# Fitting a minibinder to the bS18 acetyltransferase

The surface this binder covers is a stretch of β-sheet, bordered by loops and a short helix, where exposed aromatic rings mingle with charged side chains. It belongs to the [ribosomal protein bS18]-alanine N-acetyltransferase of Bacillota. All structures and binding effects here are computed rather than measured, so they could be mistaken.

Target sequence: MQPADAPALYKIECEAFSKPWSVSSLTALACAPNAIARIALIGEDIVGYYSLYRSFEEGDINNIAVRSDMRGRGIGTLLMRDMLSVCKQSGIDRLFLEVRASNVAAIALYEKFSFRQYSVRKKYYDGEEDAFQYALLI

Starting binder, 84 residues: MIEVELSDGRPARLEFMPSLAPDEIRLRVDVTMKDGKPYYMIVVLRKKGDRLEANGLRPSDPALPYKKPRAEKRPDGSHLLIIE

Folding the sequences together gives this model.
Amino acid sequence: MQPADAPALYKIECEAFSKPWSVSSLTALACAPNAIARIALIGEDIVGYYSLYRSFEEGDINNIAVRSDMRGRGIGTLLMRDMLSVCKQSGIDRLFLEVRASNVAAIALYEKFSFRQYSVRKKYYDGEEDAFQYALLI
Amino acid sequence: MIEVELSDGRPARLEFMPSLAPDEIRLRVDVTMKDGKPYYMIVVLRKKGDRLEANGLRPSDPALPYKKPRAEKRPDGSHLLIIE
């Protein structure tokens, strides 16, 4: 991921999330020394991305997102496989994330890769929707 | 006991999060920025004897600068987490 990718990633953010990170925030993410951020390409077109922060041997996943017109083609699976491979090479052995209880597609993807729910944050999103907390031991 | 102090005196809300490692404590620290915007950080503390080593894991906004958090042990045995 490069700073110049931020405008295209912002469009994906706006499609996927009610509170997207700004272009400025995505630019800063590309330069963050404790972040791992990688993009999926078809030709020259950015079709998805993921990012996480690391501390010690832990990773905290920010987002895994696929461009809306490219969903259902295994890109989420590709991003997840790349992320797990990069984590193993980097010495990260446990991953954490939070996801809206209603985000069935994302939950299915996480569970396909053996993430397991370990907790719930009640009414976390907008005071209305629970966040499911998932973890994976790599 | 772990207490949180921001270097500029702003109040912080601390929440313990579940951890998968018995020698680690995982915290969410919530702060309201001076412009009224919410900010949080995930902090991991690792036990080193009777002391804690702190590391910042996940800022809520990568555009906001932050320094690596520090943990200091107080004389009463409690720990102070300092965030700048």

Each round makes replacements in the binder and compares the variant with the best design so far.

## Round 1: N55F

Which is predicted to bind more tightly, the N55F variant or the starting design?

Result: The starting design.

Binder Asn55 sits in a loop against target Phe56. Another ring might seem a natural partner, but with phenylalanine the model cannot place the binder reliably. This spot may need a small polar side chain.

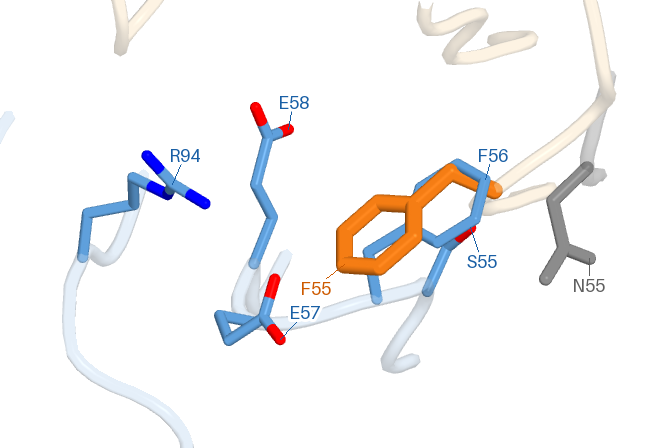
N55F overlaid on the earlier pose near target Phe56, with the old side chain gray, the new one orange and target residues blue. The close-ups each come from a single predicted structure, whose polar contacts are dashed; a bond that most other predictions lack is treated as absent in the text.

## Round 2: R46T and R58L

True or false: the R46T, R58L variant and the best design so far are predicted to bind about equally?

Result: False; the variant is predicted to bind worse.

Both arginines lie on binder strands. Arg46 rests against target Phe56 and forms a salt bridge with Glu57. Binder Arg58 lies along target Tyr53, pairs with Asp60 and hydrogen bonds to Asn62. The variant's position is uncertain, perhaps because shorter, neutral side chains cannot complement these acids.

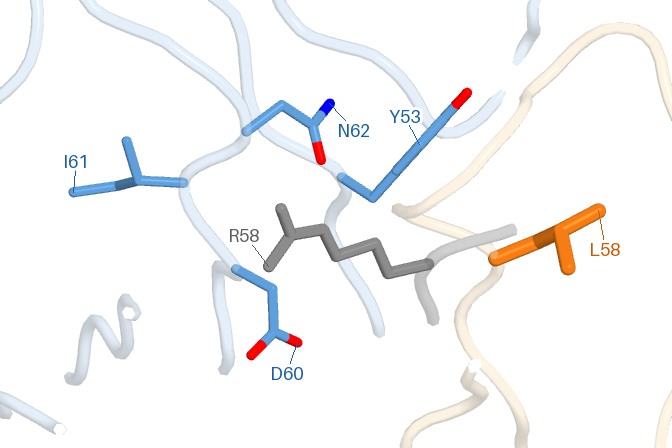
R58L beside target Tyr53, Asp60 and Asn62.

## Round 3: L20E and P59M

In the model, do L20E and P59M tighten or loosen the complex?

Result: They loosen the modelled complex.

Binder Leu20 reaches from a loop to a hydrophobic patch of target Phe96, Ala135 and Leu137, while Pro59, on a strand, meets target Tyr53. No dependable arrangement emerges for the variant. Burying a charge in that patch is likely costly, though losing the rigid proline could also matter.

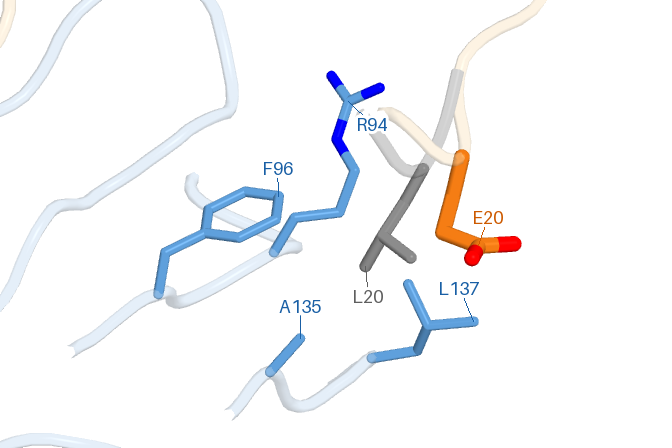
L20E beside target Phe96, Ala135 and Leu137.

## Round 4: L20F and R28Q

What is the best estimate: do L20F and R28Q strengthen, weaken or preserve binding?

Result: They weaken it, by this prediction.

Phenylalanine keeps binder position 20 hydrophobic but adds bulk. Glutamine shortens Arg28, a binder strand residue that leans on target Tyr124 and hydrogen bonds to it. Although this removes a positive charge near target Arg121, the binder finds no clear placement. Either replacement could be responsible.

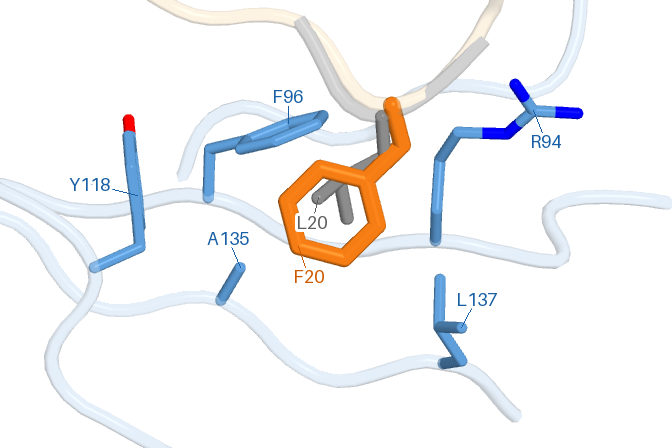
L20F near target Phe96, Tyr118 and Leu137.

## Round 5: R28K and P62Q

Is the R28K, P62Q variant predicted to bind worse than the best design so far?

Result: Yes, it is worse in the model.

Binder Pro62 nestles from its loop among target Trp21, Ser25, Ala28 and Leu29. Flexible, polar glutamine seems ill suited to this largely nonpolar niche, and lysine lacks the flat tip that Arg28 offers target Tyr124. These are inferences, since the variant's docking is unresolved.

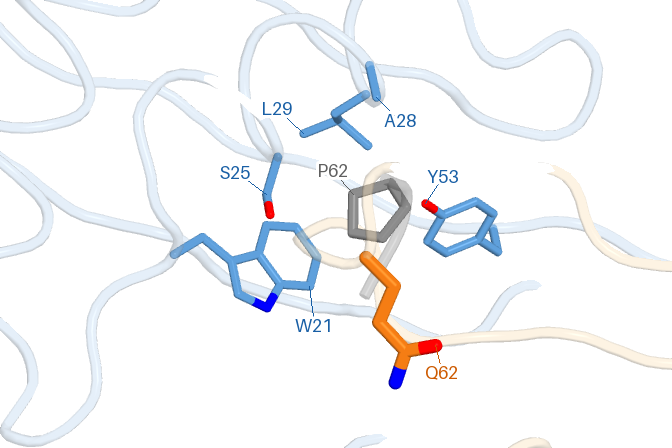
P62Q overlaid on the earlier pose among target Trp21, Ser25, Ala28 and Leu29.

## Round 6: R26Q and I42K

Compare the R26Q, I42K variant with the best design so far: which is expected to bind more tightly?

Result: The best design so far.

Binder Arg26 extends from a strand to form salt bridges with target Glu58 and Asp60, and also contacts Phe96. Ile42, on the next strand, only grazes target Asp60. The variant has no trustworthy fit, which suggests that a nearby lysine cannot simply take over the arginine's job.

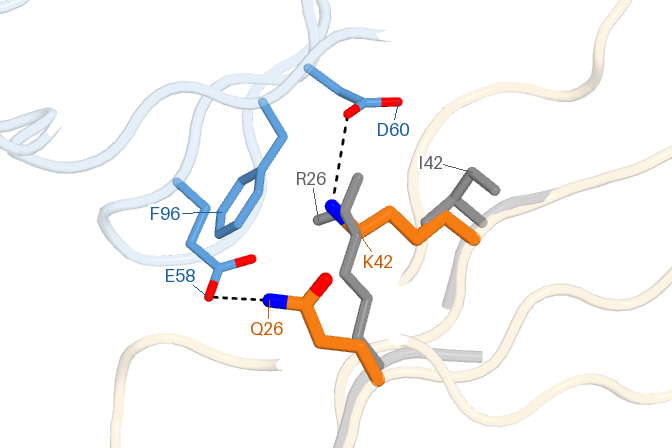
R26Q and I42K near target Glu58, Asp60 and Phe96.

## Round 7: R28K and A63V

The claim is that R28K with A63V leaves predicted binding about the same. True or false?

Result: False; predicted binding is worse.

Binder Ala63, in a loop, touches target Ser25, where branched valine may be crowded. Lysine again replaces the arginine facing target Tyr124, and again the placement is unreliable. That casts suspicion on R28K, but it is never tested alone.

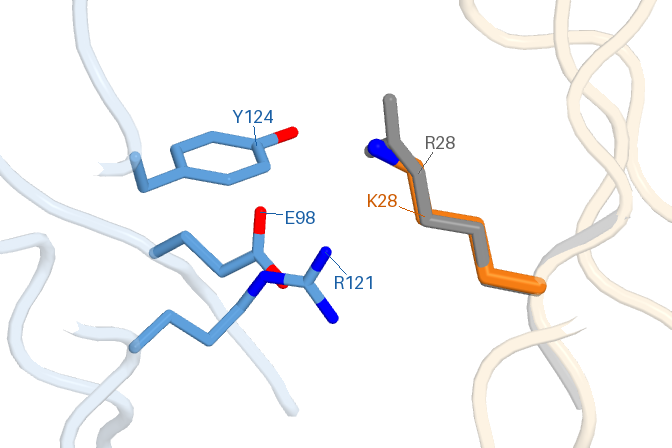
R28K overlaid on the earlier pose near target Glu98, Arg121 and Tyr124.

## Round 8: P69A

Does P69A tighten or loosen the computed complex?

Result: It tightens the computed complex by a large margin and is carried forward.

Binder position 69 lies on a strand and has no lasting target contact as either residue. Elsewhere, binder Asn55 gains a hydrogen bond to the backbone of target Phe56, and binder Leu20 loses touch with target Leu137. These shifts hardly explain so large a gain. Proline lacks a backbone NH and often distorts strands, so alanine may help the binder's own fold.

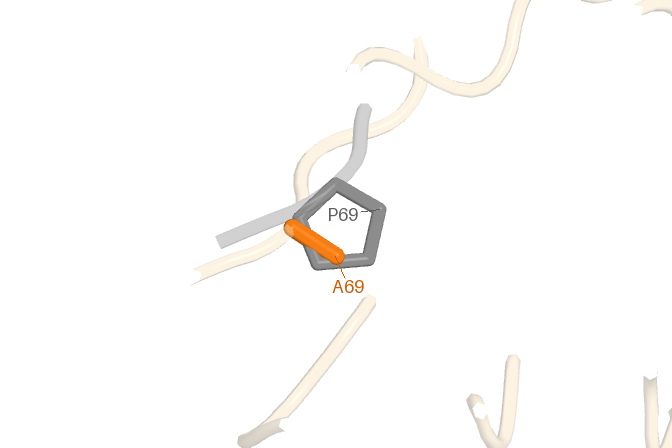
P69A, with no target residue close enough to be drawn.

## Round 9: N55T and P62N

Would you estimate that N55T and P62N strengthen, weaken or preserve binding?

Result: They weaken it greatly, by this estimate.

Binder Asn55 now hydrogen bonds with target Ser55 and the backbone of Phe56. Threonine is also small and polar, but its branching and shorter reach may not suit that geometry. Meanwhile, a polar residue again displaces binder Pro62 from its niche by target Trp21. The model settles on no convincing complex, and the effects cannot be separated.

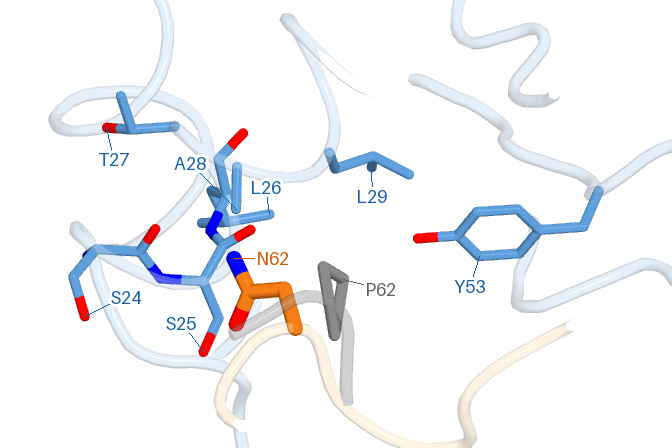
P62N overlaid on the earlier pose near target Ser25, Ala28 and Leu29.

## Round 10: P59Y

Is the P59Y variant expected to bind worse than the best design so far?

Result: Yes, it is expected to be far worse.

This replacement alone leaves the docking in doubt. Binder Pro59 presents a compact ring to target Tyr53 and restrains the backbone just ahead of a contact loop. Tyrosine, like the earlier methionine, is larger and gives up that restraint, either of which could spoil the fit.

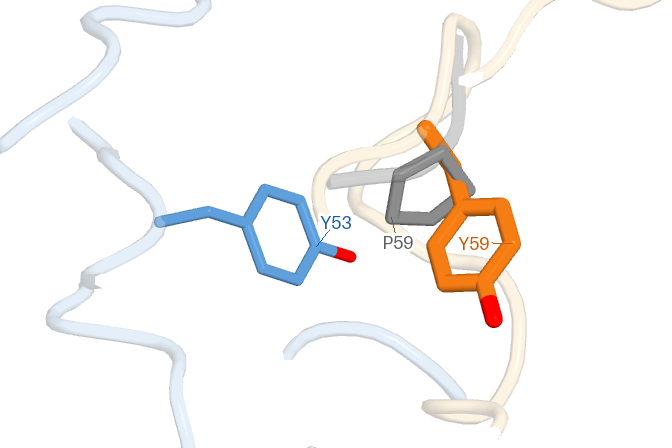
P59Y overlaid on the earlier pose beside target Tyr53.

## Round 11: E5K and E24S

Which binds more tightly in the model, the E5K, E24S variant or the best design so far?

Result: The variant, so both replacements are kept.

Binder Glu24, on a strand, forms a salt bridge with target Arg94 but sits close to the acidic Glu57 and Glu58. Serine gives up the bridge and hydrogen bonds to target Glu58. Binder Arg46 also no longer lies near target Arg94, while binder Val44 loses contact with target Phe56.

Relief of charge repulsion is a plausible explanation. Position 5, on the binder's first strand, makes no steady target contact, but an indirect contribution remains possible.

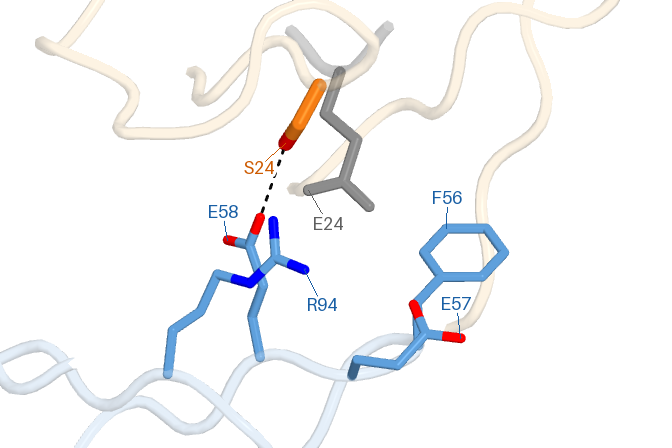
E24S near target Glu57, Glu58 and Arg94.

## Round 12: P22E and S24F

True or false: P22E with S24F leaves predicted binding about the same?

Result: False; predicted binding improves, and both replacements stay.

Binder Phe24 trades serine's hydrogen bond for contact with target Phe56 and Arg94. A neutral ring can suit both an aromatic neighbor and an arginine without repelling the nearby acids. Binder Leu20 regains target Leu137 and binder Ala21 meets target Arg94, although binder Arg46 loses its bridge to target Glu57.

Binder loop position 22 stays clear of the target, but P22E might help by reshaping the loop, so the credit is shared.

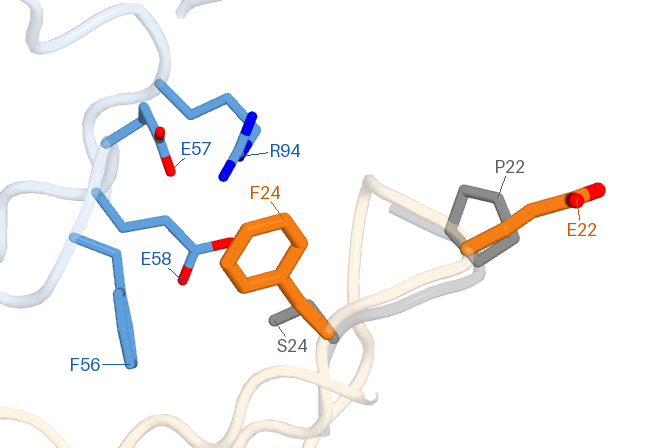
S24F and P22E, with target Phe56, Glu57, Glu58 and Arg94.

## Round 13: A21Q and R28Y

In the model, do A21Q and R28Y tighten or loosen the complex?

Result: Neither; modelled binding is about the same, and the pair is not adopted.

Binder Gln21 touches target Arg94, as alanine does. Binder Tyr28 gives up target Tyr124, hydrogen bonds to Glu98 and Gln133, and lies against Arg121 without the like charge. Binder Tyr40 takes over contact with target Tyr124 and bonds to Glu98, while binder Asp30 pairs with target Arg121. One network apparently substitutes for another of similar value.

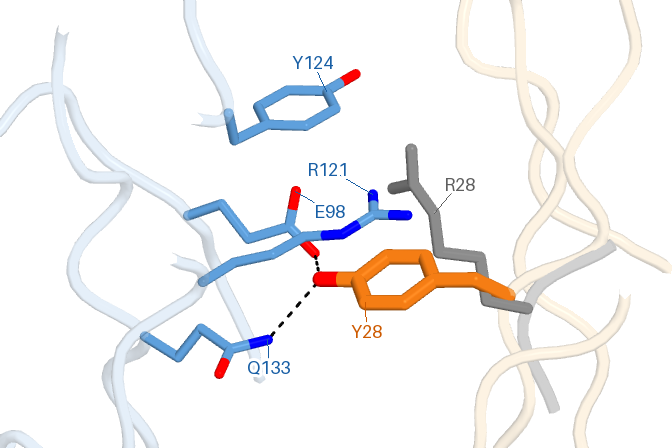
R28Y among target Glu98, Arg121, Tyr124 and Gln133.

## Round 14: R46V and D61W

By the model's estimate, do R46V and D61W strengthen, weaken or preserve binding?

Result: They weaken predicted binding sharply.

Valine shortens binder Arg46, which still rests against target Phe56. Tryptophan replaces binder Asp61, a loop residue hydrogen bonded to target Ser25. Lost reach or added bulk beside the target's helix could be the cause, but the variant is too uncertainly placed to tell.

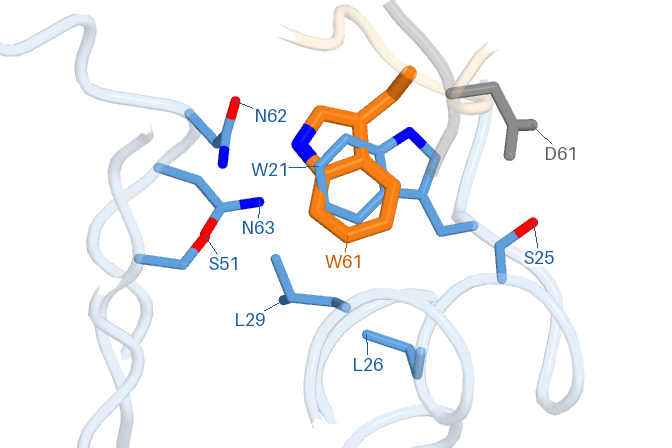
D61W overlaid on the earlier pose near target Trp21, Ser25 and Leu29.

## Round 15: N55P and R58K

Is the N55P, R58K variant predicted to bind worse than the best design so far?

Result: Yes, the prediction is worse.

Binder Pro55 touches target Ser55 and Phe56 but lacks asparagine's hydrogen bonds. Binder Lys58 keeps contact with target Tyr53 and Asp60 but misses the bond to Asn62. Binder Phe24 also loses target Arg94. The return of binder Arg46's salt bridge to target Glu57 apparently does not compensate.

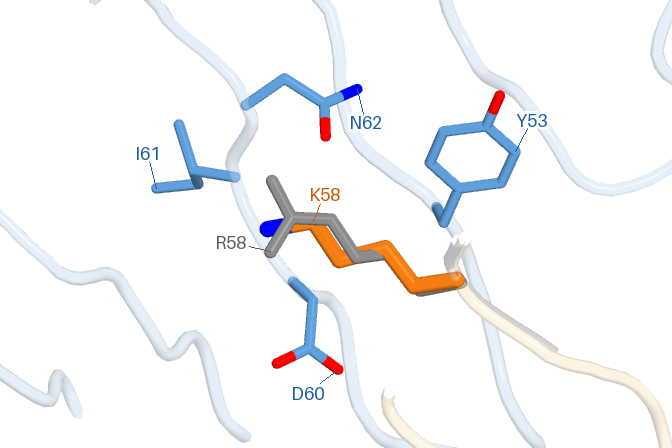
R58K beside target Tyr53, Asp60 and Asn62.

## Round 16: R58Y

Compare the R58Y variant with the best design so far: which is predicted to bind more tightly?

Result: The best design so far.

Binder Tyr58 keeps the contacts with target Tyr53 and Asp60 and the hydrogen bond to Asn62, though binder Phe24 again loses target Arg94. The missing positive charge beside target Asp60 may matter. Of the residues tried here, only arginine is seen to combine that charge with the hydrogen bond.

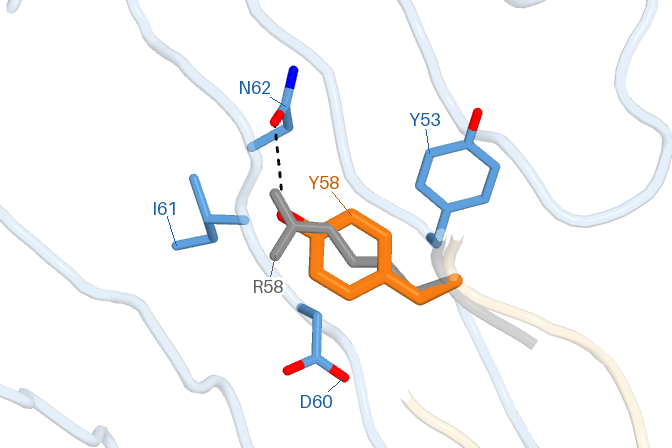
R58Y beside target Tyr53, Asp60 and Asn62.

## What this target wants

The best design overall comes from round 12 and carries E5K, P22E, E24F and P69A. It has a confidently modelled interface and is predicted to bind far better than the start.

Final binder: MIEVKLSDGRPARLEFMPSLAEDFIRLRVDVTMKDGKPYYMIVVLRKKGDRLEANGLRPSDPALPYKKARAEKRPDGSHLLIIE

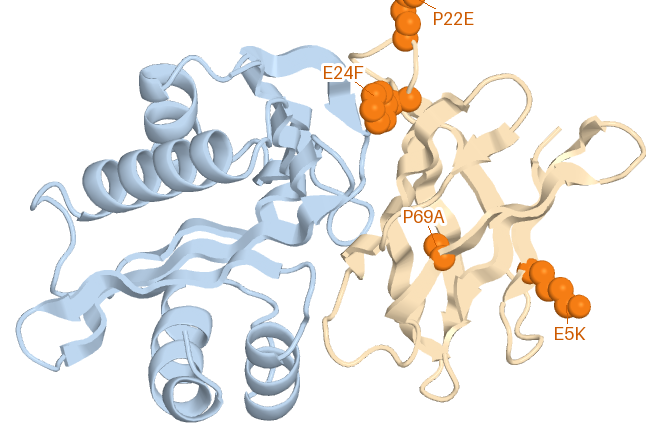
The final complex, with the target pale blue, the binder pale orange and side chains that differ from the start as orange spheres.

The predictions favor arginines at binder positions 26 and 58, facing the target's acidic Glu58 and Asp60. They favor nonpolar contact from binder Leu20 to target Phe96 and Leu137, and a neutral residue at binder position 24, preferably phenylalanine, against target Phe56 and Arg94. Binder Asn55 supplies hydrogen bonds at target Ser55 and Phe56, with binder Arg46 covering that ring.

Compact prolines suit binder positions 59 and 62, against target Tyr53 and the niche by Trp21. At the other edge, binder Glu15 pairs with target Arg121, and binder position 28 appears to accept arginine or tyrosine.

The predictions discourage large rings at binder positions 55, 58 and 59, and proline at strand position 69. With less certainty, because the replacements came in pairs, they also discourage an acid at 24, charge or bulk at 20, bulk at 61 or 63, and polar residues at 62.